The target is a DUF5590 domain-containing protein from Priestia taiwanensis.

Target sequence: MYYYIMNSKIPNETEALNRAKQEANITEVYSTNYYHGTCAKERENCSGETNAYTVFIGADNEDAEVIVFIPEEGGEAVSVKKDEGITEEKALSLVTAHDDVAEMKSIRLGIDVHNRPIWEFTFVDTRGLLTYRQVIFKTGELSSRYALPK

Starting nanobody, numbered sequentially along the chain: QVQLVESGGGLVQAGGSLRLSCAASERTSLLLRYGWFRQAPGKEREFVAAIIWVKGKTDYADSVKGRFTISRDNNKNTISLQMNSLKPEDTAVYYCAASSRLSTNTAEEAFQHWGQGTQVTVSS

Co-folded model of the target and the binder:
């Protein structure tokens, strides 16, 4: 029996996919990702729990590319069309122009504490600090930034 | 894992031109910098050129400056090396390299991923 069958993951993903089909009319899934926001008690006005999301990228019943965020703890799903926001490459150019990036670690689609879709960049800055930077998906505005102390 | 694949090598007469290409096997938005290195028989591998993907800023070894041009092609997600005015001294195996780091260091250690190489032979 292959252990790659992740029982706790599979049931949650199936329920999330059903919600994505019903609420966002997704008909084809290109990728499935997971997002759990990080809340820094010292830098952000965020001392509570953050929600985890299953993130689908795919096509809806009109062949438009969509991004669907399904919260794992309950709550409203968020859906946006990919063409309603900035591209990953545009977001990358904004972050590397504004932040002192030394090494890029990850780029993820997520949801911020104000329920807005975001691009989230994780990188090591030029001082050696592991840093999280959010960019608002729809506007390209650079928003929350948090650097972990050494 | 990222795999880099070079193409475009071959035999060319001195004074001629070749264009090398490098393609990544997977999504590469974490790769911020690409480079070309070369290794002639009996010599150490040496830096040729590098480019920062997002900004297009380039860097060249003195021995190739003005003759070689590194560039990116967003449509094909590839990096190219245009080699003009080729000399017999340019004969080598050319390697594509990539890094998730924004470093100006031109040593091999600054690059995390490497291709298998493509042979360039410049005949007199």
């Amino acid at each position: 029996m292959y252990y790659y069958i992740m029982n706790s993951k599979i049931p949650n993903e199936t329920e999330a996919l059903n919600r994505a089909k019903q609420e966002a009319n997704i008909t084809e899934v290109y990728s499935t990702n997971y997002y759990h926001g990080t809340c820094a008690k010292e830098r952000e006005n965020c001392s509570g729990e953050t929600n985890a999301y299953t993130v689908f990228i795919g096509a809806d019943n009109e062949d438009a590319e969509v991004i669907v965020f399904i919260p794992e703890e309950g709550g409203e799903a968020v859906s946006v069309k990919k063409d309603e926001g900035i591209t990953e490459e545009k977001a990358l150019s904004l972050v590397t122009a504004h932040d002192d990036v030394a090494e890029m670690k990850s780029i993820r689609l997520g949801i911020d504490v104000h329920n807005r879709p975001i691009w989230e960049f994780t990188f090591v800055d030029t001082r050696g600090l592991l840093t999280y930077r959010q960019v608002i998906f729809k506007t390209g505005e650079l928003s929350s930034r948090y650097a972990l102390p050494k | 894992q990222v795999q880099l694949v070079e193409s475009g090598g071959g035999l060319v007469q001195a004074g001629g031109s070749l264009r090398l290409s490098c393609a990544a096997s997977e999504r590469t938005s974490l790769l911020l910098r690409y480079g070309w290195f070369r290794q002639a028989p009996g010599k150490e591998r040496e830096f040729v050129a590098a480019i920062i993907w997002v900004k297009g800023k380039t860097d060249y070894a003195d021995s190739v400056k003005g003759r070689f041009t590194i560039s990116r092609d967003n449509n094909k997600n590839t990096i190219s090396l245009q080699m003009n005015s080729l000399k017999p001294e340019d004969t080598a195996v050319y390697y594509c390299a990539a890094s998730s780091r924004l470093s100006t260091n031109t040593a091999e250690e600054a690059f995390q991923h490497w291709g298998q190489g493509t042979q360039v032979t410049v005949s007199s």

No one has measured binding here; every structure and every effect described below is computed by a structure prediction model.

### Step 1: Leu102→Arg

A change is made to the binder: Leu102→Arg, in CDR3. The predicted outcome for binding is a large decline, and the working design stays as it was. In that design, Leu102 packs against the target's Val101, in a loop, and its backbone hydrogen-bonds with the backbone of Ala102, where a strand begins. With arginine, the model no longer settles on a way of docking, so there are no new contacts to read. A likely reason is that a long, charged side chain is a poor match for these two small, nonpolar residues.

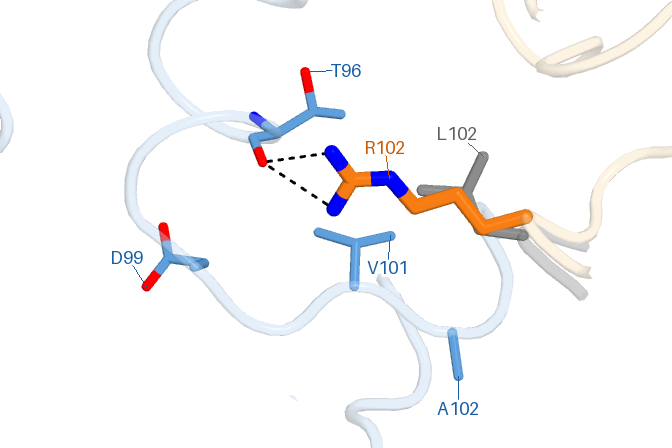
Close-up of Leu102→Arg, with the old side chain in gray, the new one in orange and the target's Thr96, Asp99, Val101 and Ala102 in blue. In every panel, a dashed line is a polar contact in that particular model; only those that persist from model to model count as bonds in the text.

### Step 2: Ser29→Gly/Leu32→Phe

Modeling suggests that, upon Ser29→Gly/Leu32→Phe, the binder loses much of its affinity for the target. The working design is unchanged. Both residues are in CDR1. Ser29 hydrogen-bonds to the target's Glu88, on a helix, and packs against it; Leu32 packs on Leu92 of the same helix and on Met104 of the neighboring strand. The altered binder has no reliable docked position. Glycine has no side chain with which to keep the Glu88 contact, and phenylalanine may be too bulky for the place leucine fills, but the pair cannot be separated here.

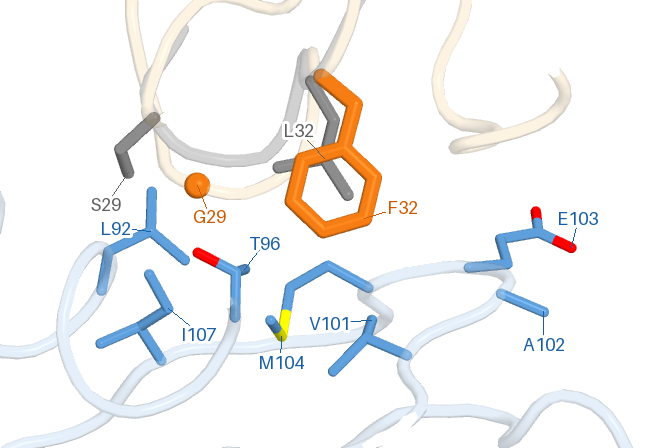
Close-up of Ser29→Gly/Leu32→Phe, with the target's Leu92, Thr96, Val101, Ala102, Glu103, Met104 and Ile107.

### Step 3: Arg27→Ser/Leu32→Phe

Versus the working design, Arg27→Ser/Leu32→Phe is predicted to bind far worse, so it is not carried forward. Arg27, also in CDR1, has no steady contact with the target beforehand, whereas Leu32 still bridges Leu92 and Met104. Once more the model cannot place the binder with confidence. Phenylalanine at 32 is common to this step and the last, which makes its extra size a reasonable suspect, though it has not been tried alone.

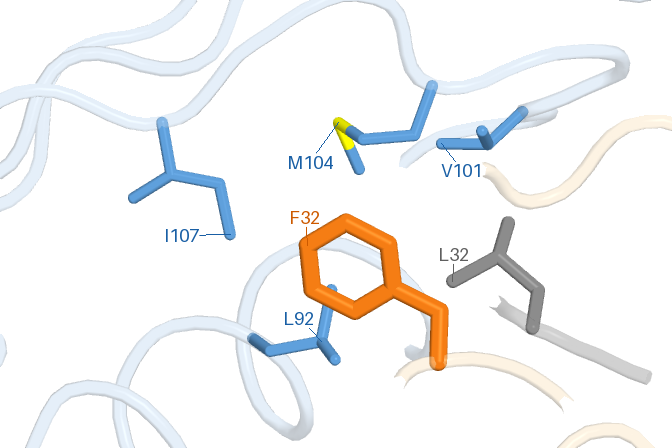
Close-up of Leu32→Phe, with the target's Leu92, Val101, Met104 and Ile107.

### Step 4: Leu32→Ile

The Leu32→Ile variant shows poorer predicted binding, and the working design stays in place. Isoleucine is as greasy as leucine and much the same size, but it is branched differently. It keeps the packing on the target's Leu92 and loses that on Met104. Elsewhere, the binder's Lys55 now packs on Thr96, further along the helix, which does not make up the difference. The inference is that side-chain shape matters at this position, as well as hydrophobicity.

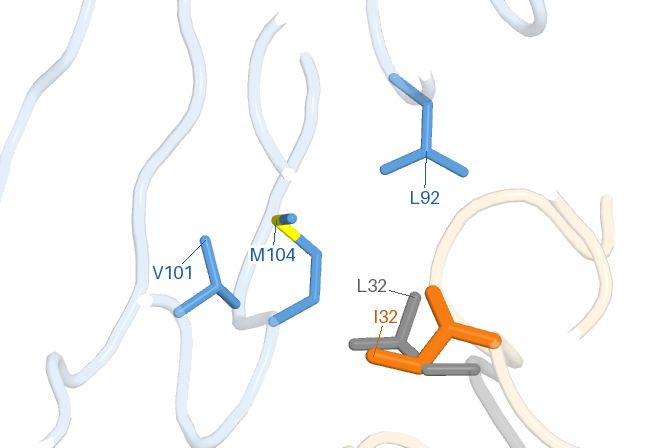
Close-up of Leu32→Ile, with the target's Leu92, Val101 and Met104.

### Step 5: Leu32→Met

A change is made to the binder: Leu32→Met. The expected outcome for binding is a decline, and leucine stays in the working design. Methionine is a longer, more flexible hydrophobic side chain, and it packs on the same two target residues as leucine, Leu92 and Met104. The listed contacts therefore do not explain the loss.

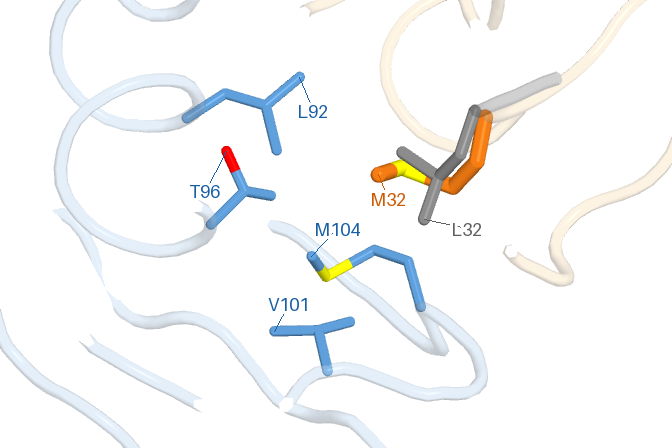
Close-up of Leu32→Met, with the target's Leu92, Thr96, Val101 and Met104.

### Step 6: Arg101→His

Modeling suggests that, upon Arg101→His, the binder loses affinity for the target. The mutation is dropped. Arg101, in CDR3, forms a salt bridge with the target's Glu103, a strand residue, and packs against it. Histidine still packs there and makes a hydrogen bond, but the salt bridge is gone, and so is the hydrogen bond from neighboring Ser100 to the same glutamate. Arginine carries a full positive charge where histidine is often neutral, which probably makes it the better partner for an acid.

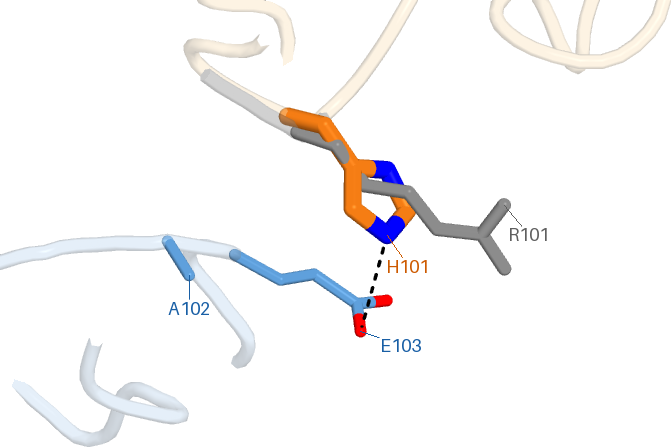
Close-up of Arg101→His, with the target's Ala102 and Glu103.

### Step 7: Arg27→Asn/Val54→Arg

Versus the working design, Arg27→Asn/Val54→Arg is predicted to bind far worse, and neither mutation is kept. Arg27 again starts without a steady contact. Val54, in CDR2, packs on the target's Leu92 and Ser93, both on the helix. The variant gives no dependable pose. Swapping a small hydrophobic side chain for a long, charged one beside Leu92 is a plausible cause, but the two mutations are tried only together.

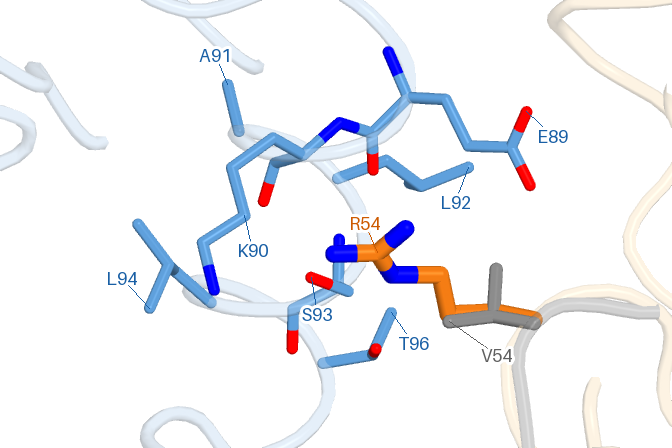
Close-up of Val54→Arg, the variant laid onto the earlier design's pose, with the target's Glu89, Lys90, Ala91, Leu92, Ser93, Leu94 and Thr96.

### Step 8: Leu30→Val

The Leu30→Val variant shows better predicted binding, and it becomes the working design. Leu30, in CDR1, packs on the target's Ser106 and Ile107, near the end of the strand. Valine keeps both contacts and adds packing on Met104. Because this is a single mutation, the predicted gain belongs to it. The smaller hydrophobic side chain seems to suit this stretch of strand better.

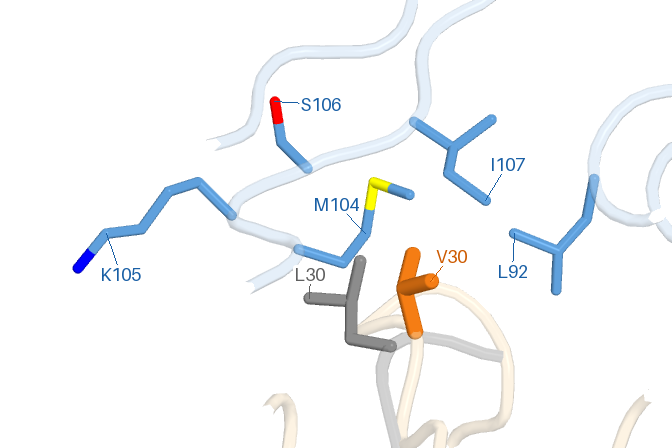
Close-up of Leu30→Val, with the target's Leu92, Met104, Lys105, Ser106 and Ile107.

### Step 9: Thr104→Asp

A change is made to the binder: Thr104→Asp, in CDR3. The predicted outcome for binding is essentially no change, and the working design keeps its threonine. Neither side chain makes a steady contact with the target. Even a new negative charge appears to matter little at a position this far from the interface.

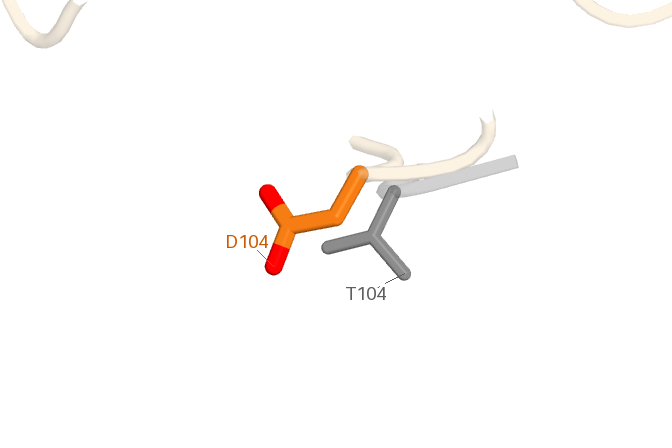
Close-up of Thr104→Asp, where no target residue is close enough to be drawn.

### Step 10: Ser100→Ile/Arg101→His

Modeling suggests that, upon Ser100→Ile/Arg101→His, the binder loses much of its affinity for the target. The working design remains the Val30 version. Beforehand, Ser100 hydrogen-bonds to the target's Glu103 and pairs backbone to backbone with Met104, while Arg101 holds Glu103 by its salt bridge. With both replaced, no trustworthy pose emerges. Histidine alone gave a smaller predicted loss in the starting background, so isoleucine, whose side chain cannot hydrogen-bond, may add to the damage.

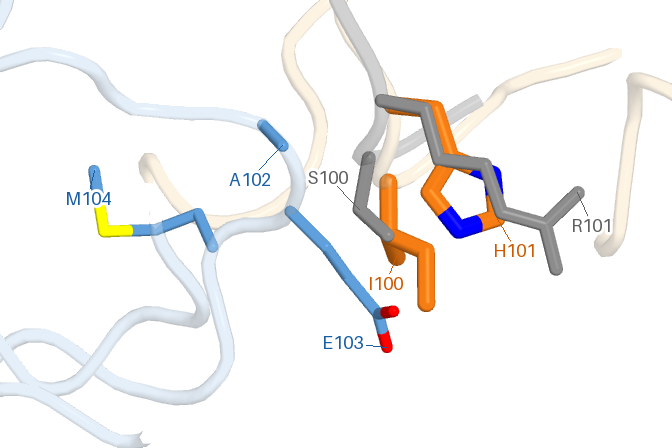
Close-up of Ser100→Ile/Arg101→His, with the target's Ala102, Glu103 and Met104.

### Step 11: Thr28→Asn/Arg101→His

Versus the working design, Thr28→Asn/Arg101→His is predicted to bind worse, and it is set aside. Thr28, in CDR1, has no steady contact, and asparagine gains only a marginal touch on the target's Lys105. At 101, histidine again packs on and hydrogen-bonds to Glu103 without the salt bridge, and Gln112 of the binder loses its own hydrogen bond to that glutamate. The missing charge pair is the likeliest reason, in line with histidine's result on its own.

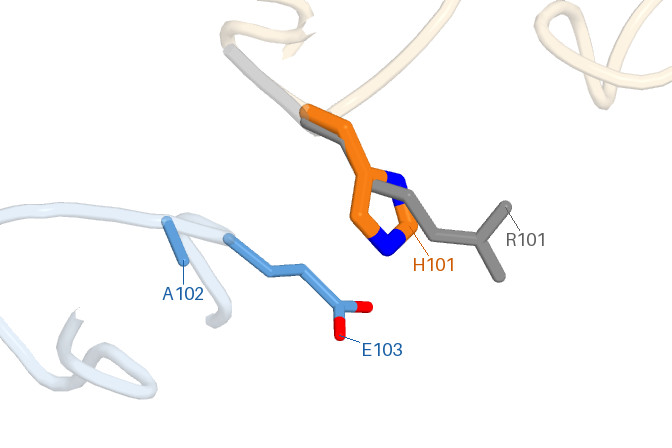
Close-up of Arg101→His, with the target's Ala102 and Glu103.

### Step 12: Lys57→Thr/Leu102→Thr

The Lys57→Thr/Leu102→Thr variant shows better predicted binding, and it becomes the working design. Residue 57, in CDR2, makes no steady contact before or after. Thr102 keeps the packing on the target's Val101 and the backbone pairing with Ala102; its side chain also hydrogen-bonds to the backbone of both residues and packs on Ala102. The hydrogen bond from Gln112 to Glu103 is lost. A small side chain that can hydrogen-bond seems apt beside exposed backbone, although the share due to residue 57 is unknown.

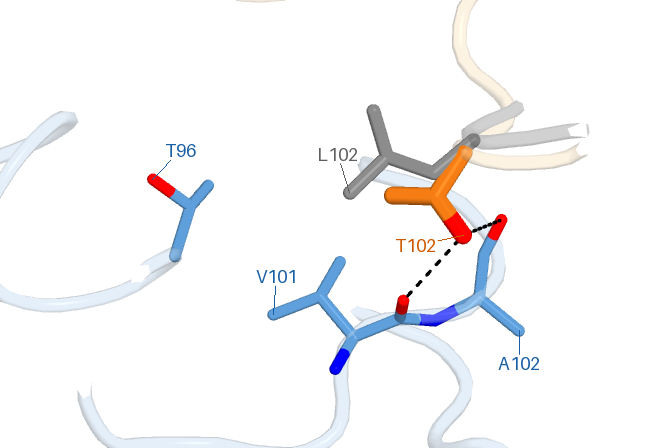
Close-up of Leu102→Thr, with the target's Thr96, Val101 and Ala102.

### Step 13: Ser29→Asn/Trp53→Arg

A change is made to the binder: Ser29→Asn/Trp53→Arg. The predicted outcome for binding is an improvement, and both mutations enter the working design. Asn29 keeps serine's hydrogen bond to and packing on the target's Glu88, and adds a side-chain hydrogen bond to the backbone of Ile107. In CDR2, Trp53 only grazes Glu89, whereas Arg53 forms salt bridges with Glu88 and Glu89 and packs on Leu92. Ser100 gains a side-chain hydrogen bond to Met104's backbone, and Gln112 regains its bond to Glu103. Positive charge facing two acids is a sensible explanation, but the two mutations are not separated.

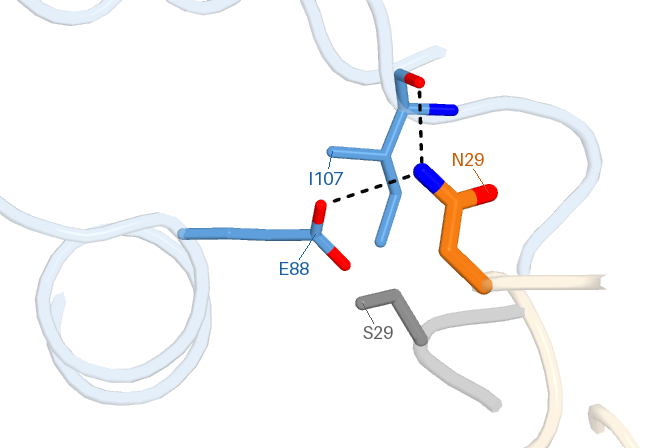
Close-up of Ser29→Asn, the old binder laid onto the new pose, with the target's Glu88 and Ile107.

### Step 14: Val30→Gln/Arg101→Tyr

Modeling suggests that, upon Val30→Gln/Arg101→Tyr, the binder loses much of its affinity for the target. The working design is kept. Val30 now packs on the target's Met104, Lys105 and Ser106; glutamine keeps only Met104. Tyr101 still packs on Glu103 but has no charge with which to form the salt bridge. The hydrogen bonds from Ser100 to Met104's backbone and from Gln112 to Glu103 also go. Arg27 gains a salt bridge with Glu88 and Asn29 packs on Ile107, yet neither offsets the loss.

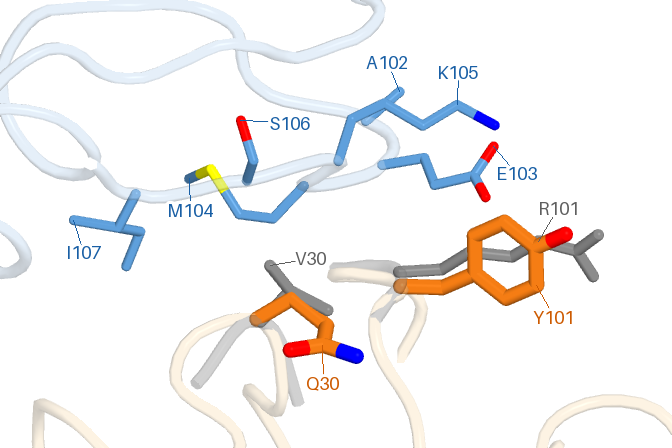
Close-up of Val30→Gln/Arg101→Tyr, with the target's Ala102, Glu103, Met104, Lys105, Ser106 and Ile107.

### Step 15: Asn29→Ala/Leu32→Ile

Versus the working design, Asn29→Ala/Leu32→Ile is predicted to bind worse, and it goes no further. Ala29 has no steady contact, so the links to the target's Glu88 and Ile107 disappear. Ile32 keeps Leu92 but not Met104, just as it did alone. Ser100 loses its side-chain bond to Met104's backbone, while Val30 gains packing on Ile107. Alanine's inability to hydrogen-bond through its side chain may contribute, but isoleucine was already unfavorable by itself.

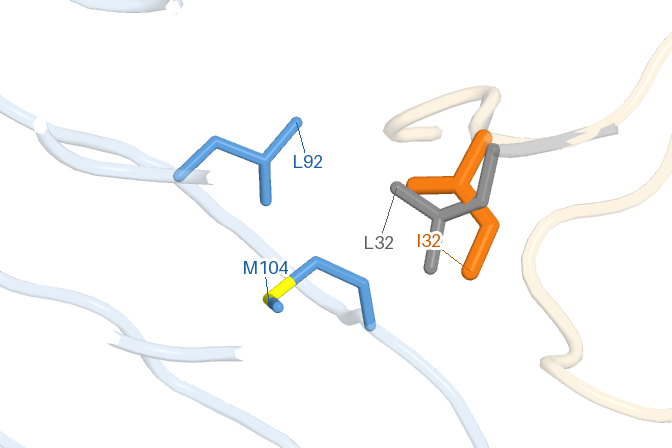
Close-up of Leu32→Ile, with the target's Leu92 and Met104.

### Step 16: Asn29→Asp/Val54→Glu

The Asn29→Asp/Val54→Glu variant shows far poorer predicted binding, and the working design is unchanged. Asp29 keeps the hydrogen bond to Ile107's backbone but loses both contacts with the target's Glu88. Glu54 still packs on Leu92 but no longer on Ser93. Arg53 packs on Glu89, and Ser100 exchanges its bond to Met104's backbone for one to Glu103, while Gln112 loses its own bond to Glu103. Two new negative charges near Glu88 and Glu89 probably repel, though neither is tested alone.

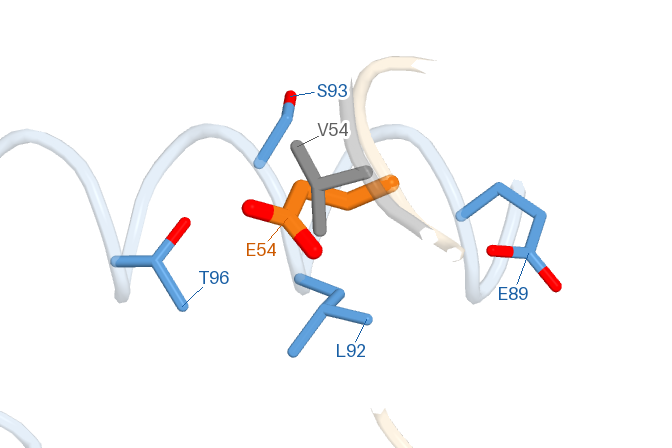
Close-up of Val54→Glu, with the target's Glu89, Leu92, Ser93 and Thr96.

### The final design

The best design is the one reached with Ser29→Asn/Trp53→Arg, which also carries Leu30→Val and Lys57→Thr/Leu102→Thr. It is predicted to bind far better than the starting nanobody, with a confidently modeled interface.

Final design: QVQLVESGGGLVQAGGSLRLSCAASERTNVLLRYGWFRQAPGKEREFVAAIIRVKGTTDYADSVKGRFTISRDNNKNTISLQMNSLKPEDTAVYYCAASSRTSTNTAEEAFQHWGQGTQVTVSS

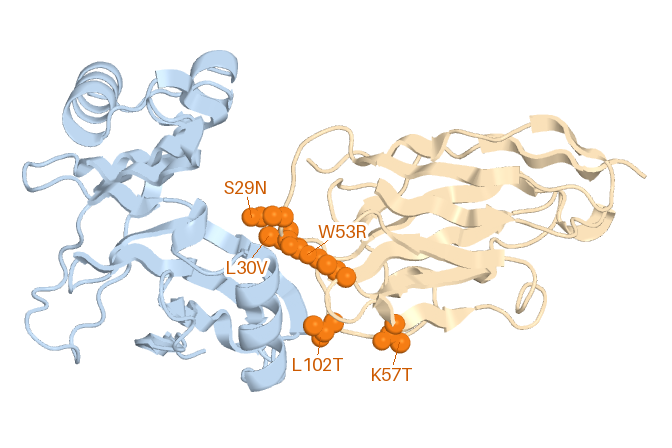
The whole final complex, with the target in pale blue, the binder in pale orange and the side chains that differ from the start as orange spheres.

### What this target wants from a binder

The predictions favor a binder that matches positive charge to the target's acids and keeps compact hydrophobic side chains between its helix and strand. Arginine at 101 is the clearest charge lesson: histidine is worse alone, and every combination replacing this arginine also falls short. Arginine at 53 looks valuable against Glu88 and Glu89, though it arrived together with Asn29.

Leucine is the best choice tried at 32, against Leu92 and Met104; isoleucine and methionine are each worse alone, and phenylalanine fails in both its pairings. Valine is favored at 30, along the strand. At 54, valine beside Leu92 and Ser93 looks preferable to a charged residue of either sign, with the caution that both charged versions came with a second mutation.

Small polar side chains suit the places where they can hydrogen-bond: asparagine at 29, reaching Glu88 and the backbone of Ile107, and threonine at 102, beside Val101 and Ala102. Both came in pairs, so their individual worth is uncertain. Serine at 100 also seems worth keeping.

What to avoid, on these predictions, is a long charged side chain at 102, added negative charge near Glu88 and Glu89, and the loss of the positive charge facing Glu103. Position 104 has no steady contact and tolerates change, so it offers little to gain.